The target is a bacterial antirestriction protein, or possibly one domain of it, and the binder is a 69-residue minibinder with three helices.

Target sequence: MTQATNTEMPLICSSVNDADRINILPRYAGRHFIQLESLIYNVMGEYSKDYDGGFWIMWELSNGAFYMAPGDKTETYPMSCAGNWYEGTMSADAAGIVACLVAFNRMAWHTREDRFTNLFYGLREWALEHPEAKEIFAAID

Starting binder sequence: SLIERAREVFERFRRAPDDDPDIDEITEEFVDVLREVIDALDAASGGIQRAYRQRLREAIFAGMTDLLQ

A model of the two together, with the target as the first chain:
Amino acid sequence: MTQATNTEMPLICSSVNDADRINILPRYAGRHFIQLESLIYNVMGEYSKDYDGGFWIMWELSNGAFYMAPGDKTETYPMSCAGNWYEGTMSADAAGIVACLVAFNRMAWHTREDRFTNLFYGLREWALEHPEAKEIFAAID
Amino acid sequence: SLIERAREVFERFRRAPDDDPDIDEITEEFVDVLREVIDALDAASGGIQRAYRQRLREAIFAGMTDLLQ
């Protein structure tokens, strides 16, 4: 028996093919798609001093949000936040979620566009179910 | 040429204000030319590994962010 309410359905996370990213990212970020992606990588560099680039995977969420995370799932990242005294180590996926939550929040303040607030809360919903939720929320506090 | 068209499309995108009534069409045209440029660089490299293609996008985006601020 299927019951179709978004608040009662499990969130689904699906990877995005690399070739499709350039077409999909503007759907989430509009004209700001370049600024958003660049900010995500810059936030990662701010939060993880050893970060030196690499391949990221883009993930779409069934609630209308997305995120990106470093693609090597075997890597962990030391994370520190100047603004809230957080220090810890995260999986690649958790670190990506932190970088995106911070970037979405900054874009919301910068642009005043509801789309970035909606992305923030959509990704936050996914983060609450994450095995590393405590670390993620400590880092973005 | 692709380079000349890319420059023209990028300039139109860069100059457009956020509330331009055509902003979605301008953005779409820019996305199209950006994809063409990335594909051309990918082909010239003899087929790009996944990570290299992303680094190309990162470099282009970083340069563009400086211009859009």

The site on the target includes the helical residues Asp18, Arg21, Ile22, Asn23, Pro26, Phe33, Ile34, Glu37, Ser38 and Tyr41. Loops contribute Gly30, Arg31, His32, Gly54 and Phe55, and a strand adds Trp56.

All structures and outcomes here come from computation, with none measured by experiment. Each design makes one substitution in the parent sequence, meaning the best binder so far.

## Design 1: F61T

Which is predicted to bind more tightly, the F61T variant or the starting sequence?

Result: The variant, which becomes the parent sequence. In helix 3, threonine keeps the phenylalanine's contact with target Ile34. Elsewhere, binder Ala51 gains target Phe55, binder Leu34 loses target Phe33, and binder Glu58 approaches the similarly charged target Glu37. The smaller side chain may let the helix settle more comfortably.

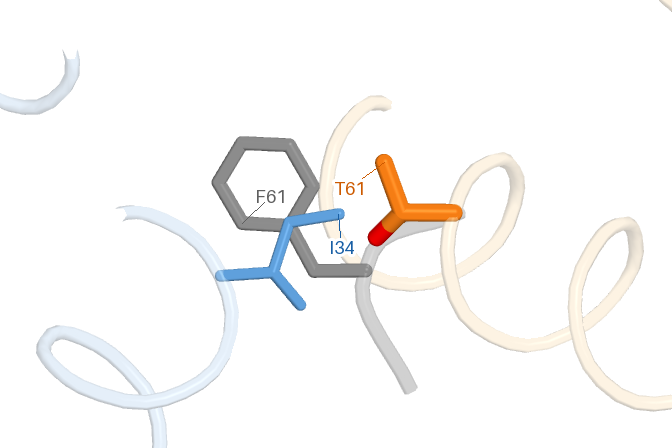
F61T beside target Ile34, with the old binder laid onto the new pose, the old side chain gray, the new one orange and the target residue blue. Here and below, any dashes link polar atoms that lie close in one sampled model; only those that persist from model to model count as bonds in the text.

## Design 2: Q69N

Would Q69N make the binder better?

Result: Probably not; predicted binding looks unchanged, so the parent sequence stays. Neither amide makes a lasting contact with the target from the binder's C-terminal tip.

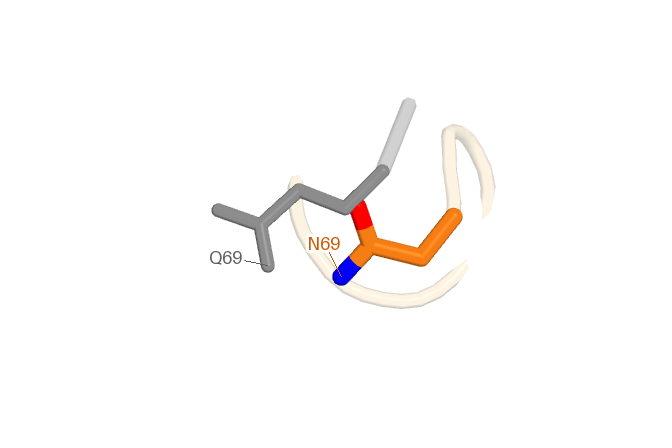
Q69N, with no target residue close enough to draw.

## Design 3: R57N

How should R57N rank against the parent sequence in predicted binding?

Result: Far below it. Arg57 in helix 3 forms a salt bridge with target Glu37, whereas asparagine makes no stable contact. Neighbouring contacts also rearrange, with binder Ala51 leaving target Phe55. The bridge seems to outweigh any cost of holding a positive charge near target Arg21.

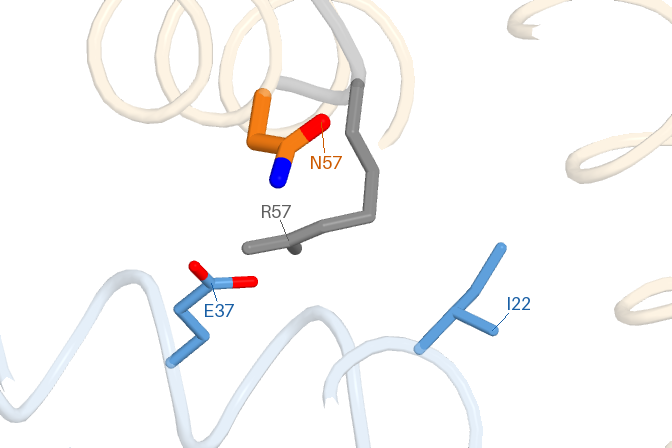
R57N with target Ile22 and Glu37.

## Design 4: P17A

Can the P17A variant be expected to out-bind the parent sequence?

Result: No, it falls short. Either residue in this binder loop only grazes target Arg31, although binder Ala51 loses its contact with target Phe55. Proline's rigid ring may help shape the loop, but the local contacts do not explain the decline.

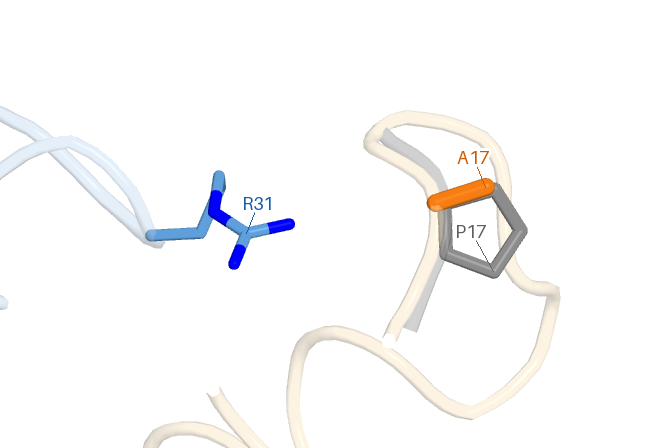
P17A with target Arg31.

## Design 5: F30I

Does F30I favor or disfavor binding in the prediction?

Result: It strongly disfavors it. Phe30 in helix 2 rests against target Phe33 and Ile34, and with isoleucine the binder cannot be reliably placed on the target. Hydrophobicity alone appears insufficient without the ring's reach and flat face.

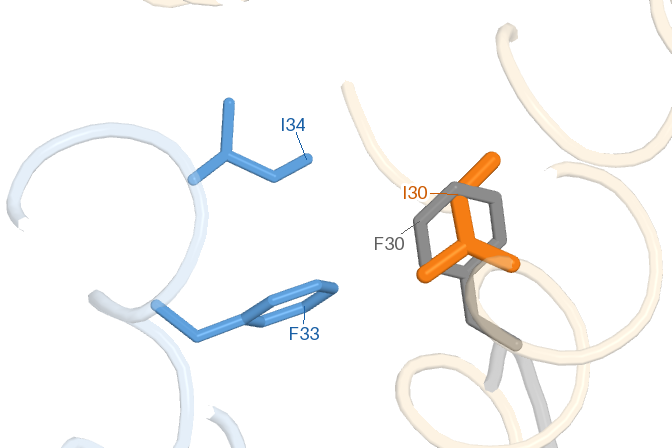
F30I with target Phe33 and Ile34.

## Design 6: E58R

What is the predicted effect of E58R on binding?

Result: Positive, and the substitution joins F61T in the parent sequence. Glu58 in helix 3 touches and hydrogen-bonds to target Tyr41, but lies near the negative target Glu37. Arginine gives up the hydrogen bond and lies against both residues, while binder Thr27 gains contact with target Arg31. The benefit plausibly comes from removing repulsion while keeping a long side chain on the surface.

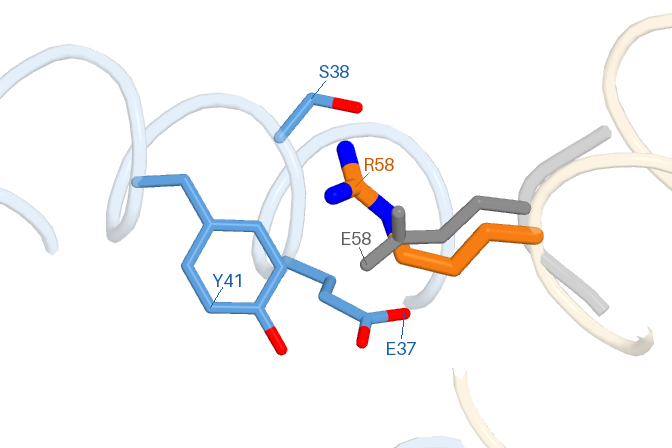
E58R with target Glu37, Ser38 and Tyr41.

## Design 7: R58A

Between the R58A variant and the parent sequence, which has the tighter modelled binding?

Result: The parent sequence, by a wide margin. Alanine loses the arginine's contacts with target Glu37 and Tyr41, and binder Arg50 stops packing against target Asp18. Avoiding a negative charge at binder position 58 is apparently not enough; reach seems to matter too.

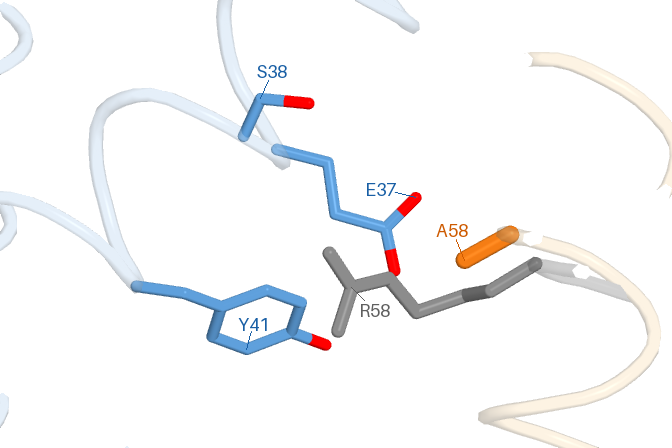
R58A with target Glu37, Ser38 and Tyr41.

## Design 8: Q69N

Would Q69N improve the binder now that it carries Arg58?

Result: Probably not; the prediction is again about the same. The binder's last residue still has no settled partner on the target, whichever amide it carries, and Gln69 stays.

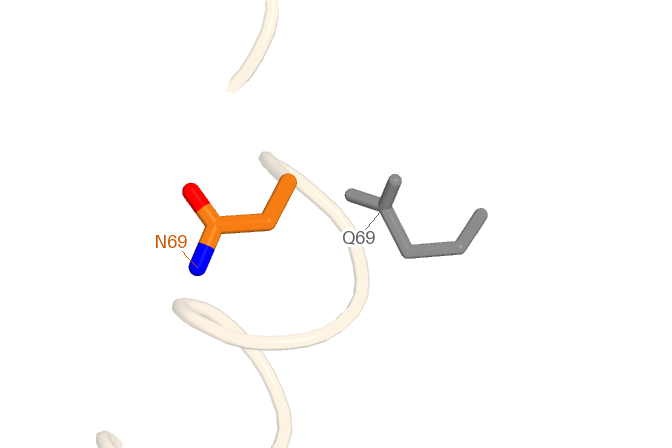
Q69N, with the old binder laid onto the new pose and no target residue near enough to draw.

## Design 9: Y52Q

Where does Y52Q rank against the parent sequence in computed binding?

Result: Above it, so Y52Q is carried forward with F61T and E58R. Neither tyrosine nor glutamine at this helix 3 position engages the target consistently. An aromatic ring gives way to a flexible polar side chain, but the contacts do not explain why that helps.

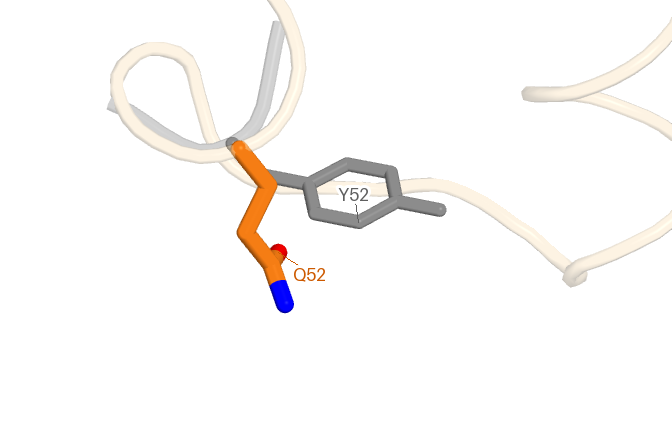
Y52Q, with no target residue within drawing range.

## Design 10: T65L

Can the T65L variant out-bind the parent sequence in the model?

Result: No, it ties, and Thr65 stays. Threonine, late in helix 3, only brushes target Ile34, whereas leucine packs against it. Two hydrophobic side chains are a reasonable match, yet an added contact need not bring a predicted gain.

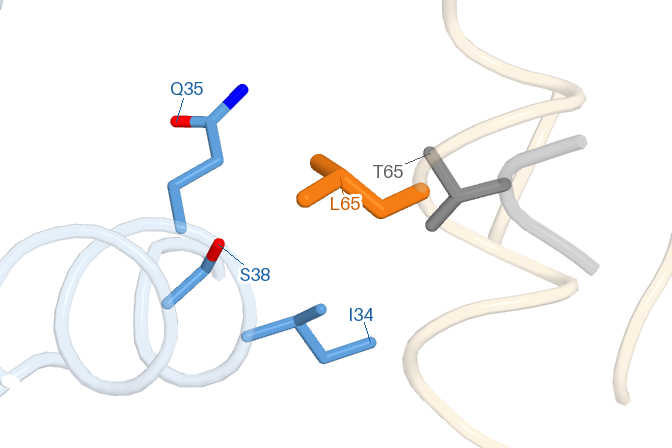
T65L with target Ile34, Gln35 and Ser38.

## Design 11: R57L

Is R57L expected to favor binding or disfavor it?

Result: To disfavor it. In this parent sequence, Arg57 touches target Ile22 as well as pairing with target Glu37. Leucine keeps the nonpolar contact but cannot form the salt bridge, and binder Leu34 shifts from target Ile22 to Phe33. The retained packing may explain why the setback is milder than with asparagine.

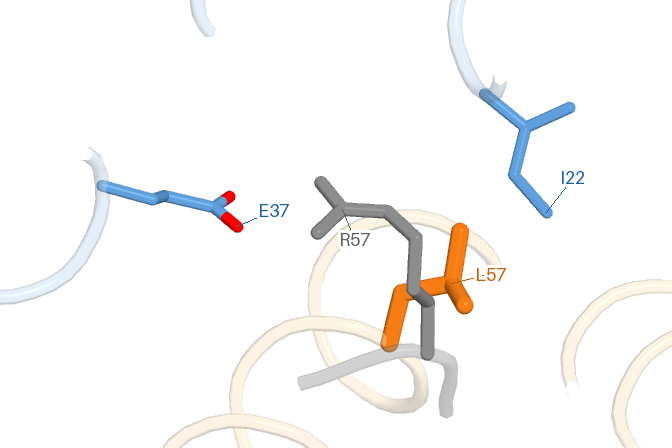
R57L with target Ile22 and Glu37.

## Design 12: A51V

What is the computed effect of A51V on binding?

Result: Neutral, so Ala51 stays. This helix 3 alanine sits against target Phe55, and valine additionally reaches target Gly54. There seems to be room for a slightly larger nonpolar group, but no reward for it.

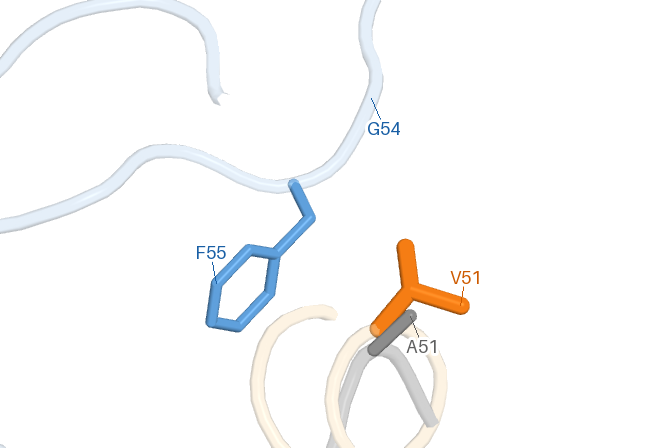
A51V with target Gly54 and Phe55.

## Design 13: A16Y

Which is expected to hold the target more tightly, the A16Y variant or the parent sequence?

Result: The parent sequence, by far. Binder Ala16 makes a backbone hydrogen bond from its loop to target Arg31, and with tyrosine that bond disappears. Binder Thr27 also loses target Arg31, and binder Arg35 loses its hydrogen bond to target Asn23. Since tyrosine has the same backbone groups, its bulk probably disturbs how the loop sits.

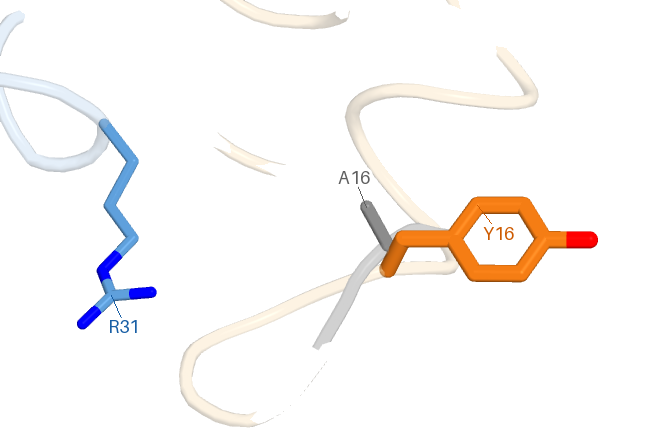
A16Y with target Arg31.

## Design 14: D18N

Would D18N make a better binder?

Result: Probably not; modelled binding is about equal, and the parent sequence stays. In the binder's loop, Asp18 lies against target Arg31 and forms a salt bridge with it. Asparagine offers a hydrogen bond instead, suggesting that a neutral polar partner is sufficient here.

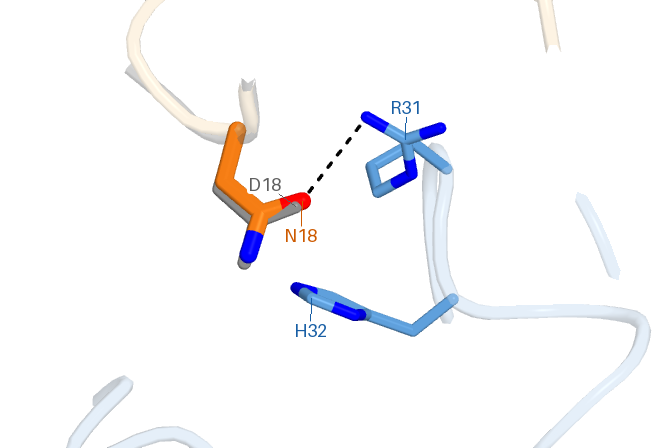
D18N with target Arg31 and His32.

## Design 15: E28A

How does E28A rank against the parent sequence for predicted binding?

Result: Level with it, so Glu28 stays. Neither side chain at this helix 2 position keeps hold of the target. The hydrogen bond from binder Arg35 to target Asn23 disappears without evident cost, which suggests that it contributes little.

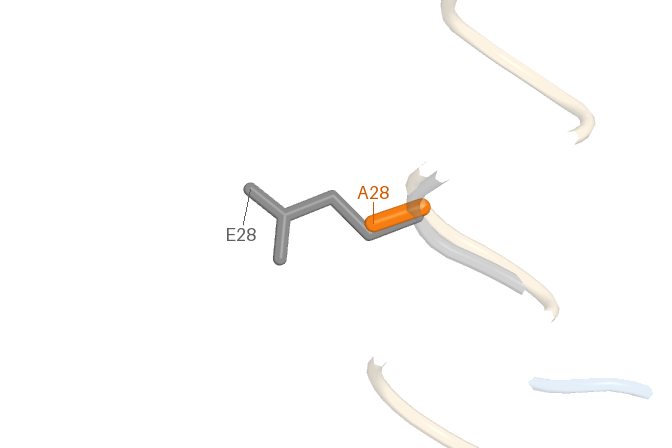
E28A, with no target residue close enough to show.

## Design 16: R50V

Is the R50V variant predicted to out-bind the parent sequence?

Result: No, they tie, and Arg50 stays. Valine in helix 3 preserves the packing against target Asp18 and Phe55 but gives up the salt bridge to that aspartate. This charge pair looks dispensable, unlike the one made by binder Arg57.

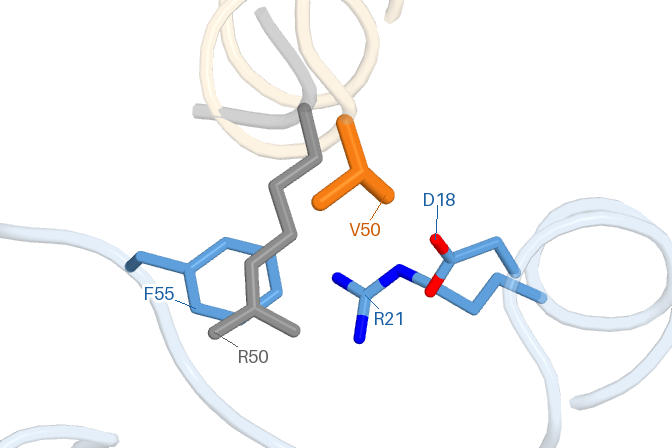
R50V with target Asp18, Arg21 and Phe55.

## Design 17: F30D

Does F30D favor or disfavor modelled binding?

Result: It heavily disfavors it. As with isoleucine, no dependable bound arrangement emerges. Both substitutions remove the ring that meets target Phe33 and Ile34, the likely shared cause, and aspartate also brings a charge poorly suited to that nonpolar patch.

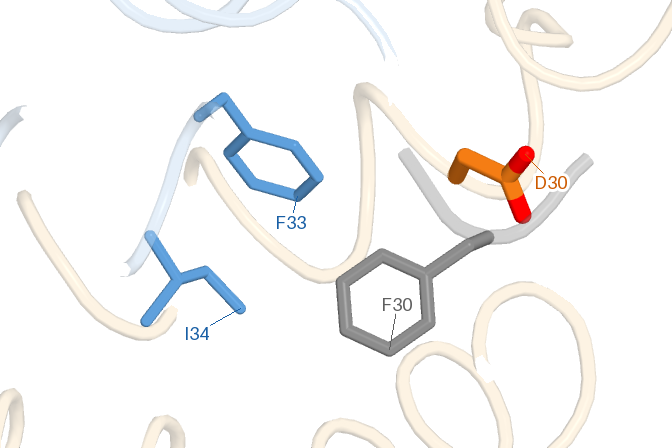
F30D with target Phe33 and Ile34.

## Design 18: F13R

What effect is F13R expected to have on binding?

Result: Negative, and strongly so. Phe13 in helix 1 packs against target Arg31 and Phe33 and makes a backbone hydrogen bond to that arginine. The replacement hydrogen-bonds to the backbone of target Arg31 but loses the packing, and binder Ala16 loses its own bond to that residue. A flexible, charged side chain seems a poor substitute for the aromatic surface.

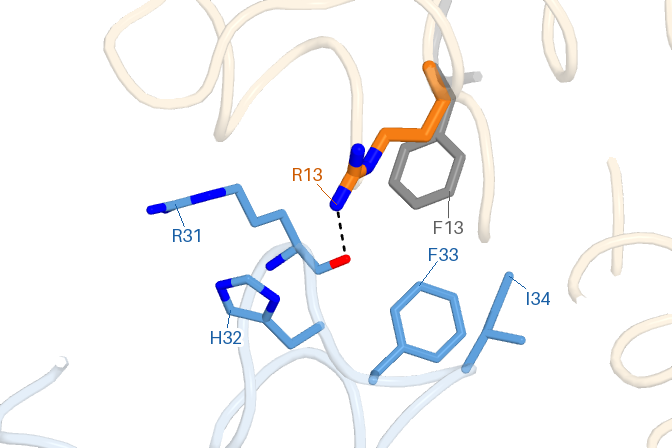
F13R with target Arg31, His32, Phe33 and Ile34.

## Design 19: R57G

Compare the R57G variant with the parent sequence: which has the stronger predicted binding?

Result: The parent sequence, by a large margin. Glycine loses both the salt bridge to target Glu37 and the contact with target Ile22, and binder Arg50 no longer packs against target Asp18. Glycine's flexibility may also weaken helix 3.

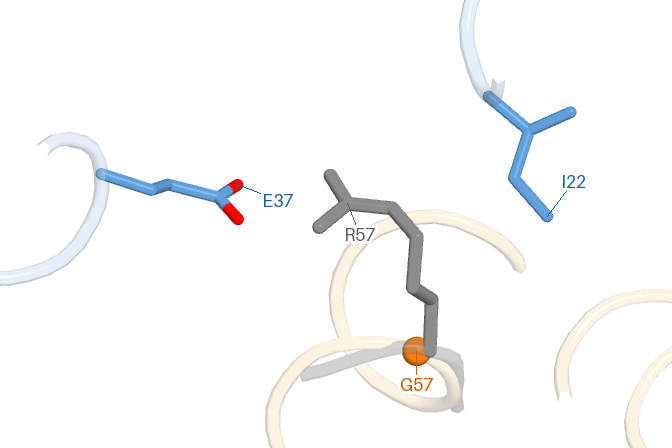
R57G with target Ile22 and Glu37.

## What the target wants from a binder

The best overall is design 9, which carries F61T, E58R and Y52Q. Its interface is modelled with confidence, and its predicted binding is far better than that of the starting sequence.

Final binder sequence: SLIERAREVFERFRRAPDDDPDIDEITEEFVDVLREVIDALDAASGGIQRAQRQRLRRAITAGMTDLLQ

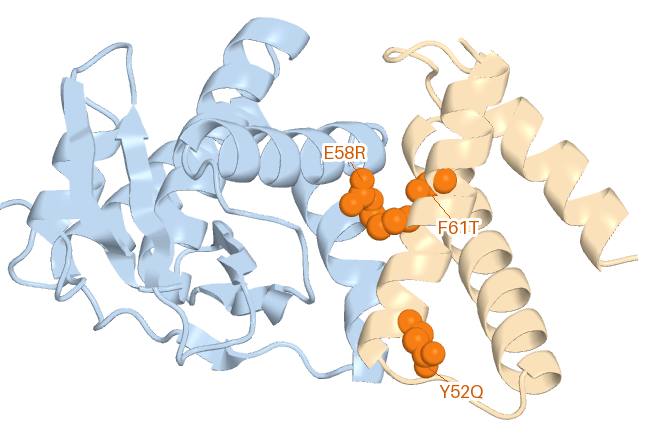
The whole final complex, with the target pale blue, the binder pale orange and the side chains that differ from the start as orange spheres.

The predictions favor aromatic rings at binder positions 13 and 30, which together cover target Arg31, Phe33 and Ile34. In the binder loop beside target Arg31, they favor a small residue at 16 and proline at 17, with either aspartate or asparagine at 18.

Along binder helix 3, they favor long, positive side chains near target Glu37: Arg57 for the salt bridge and Arg58 to reach target Tyr41. Threonine is preferred to phenylalanine at binder position 61, and glutamine to tyrosine at 52, the latter for reasons the contacts do not reveal. Binder positions 28, 50, 51, 65 and 69 tolerate the substitutions tried without benefiting from them.

The binder changes to avoid, according to these predictions, are removing the ring at 13 or 30, adding bulk at 16, exchanging Pro17 for alanine, giving up the arginine at 57, and placing a short or acidic side chain at 58.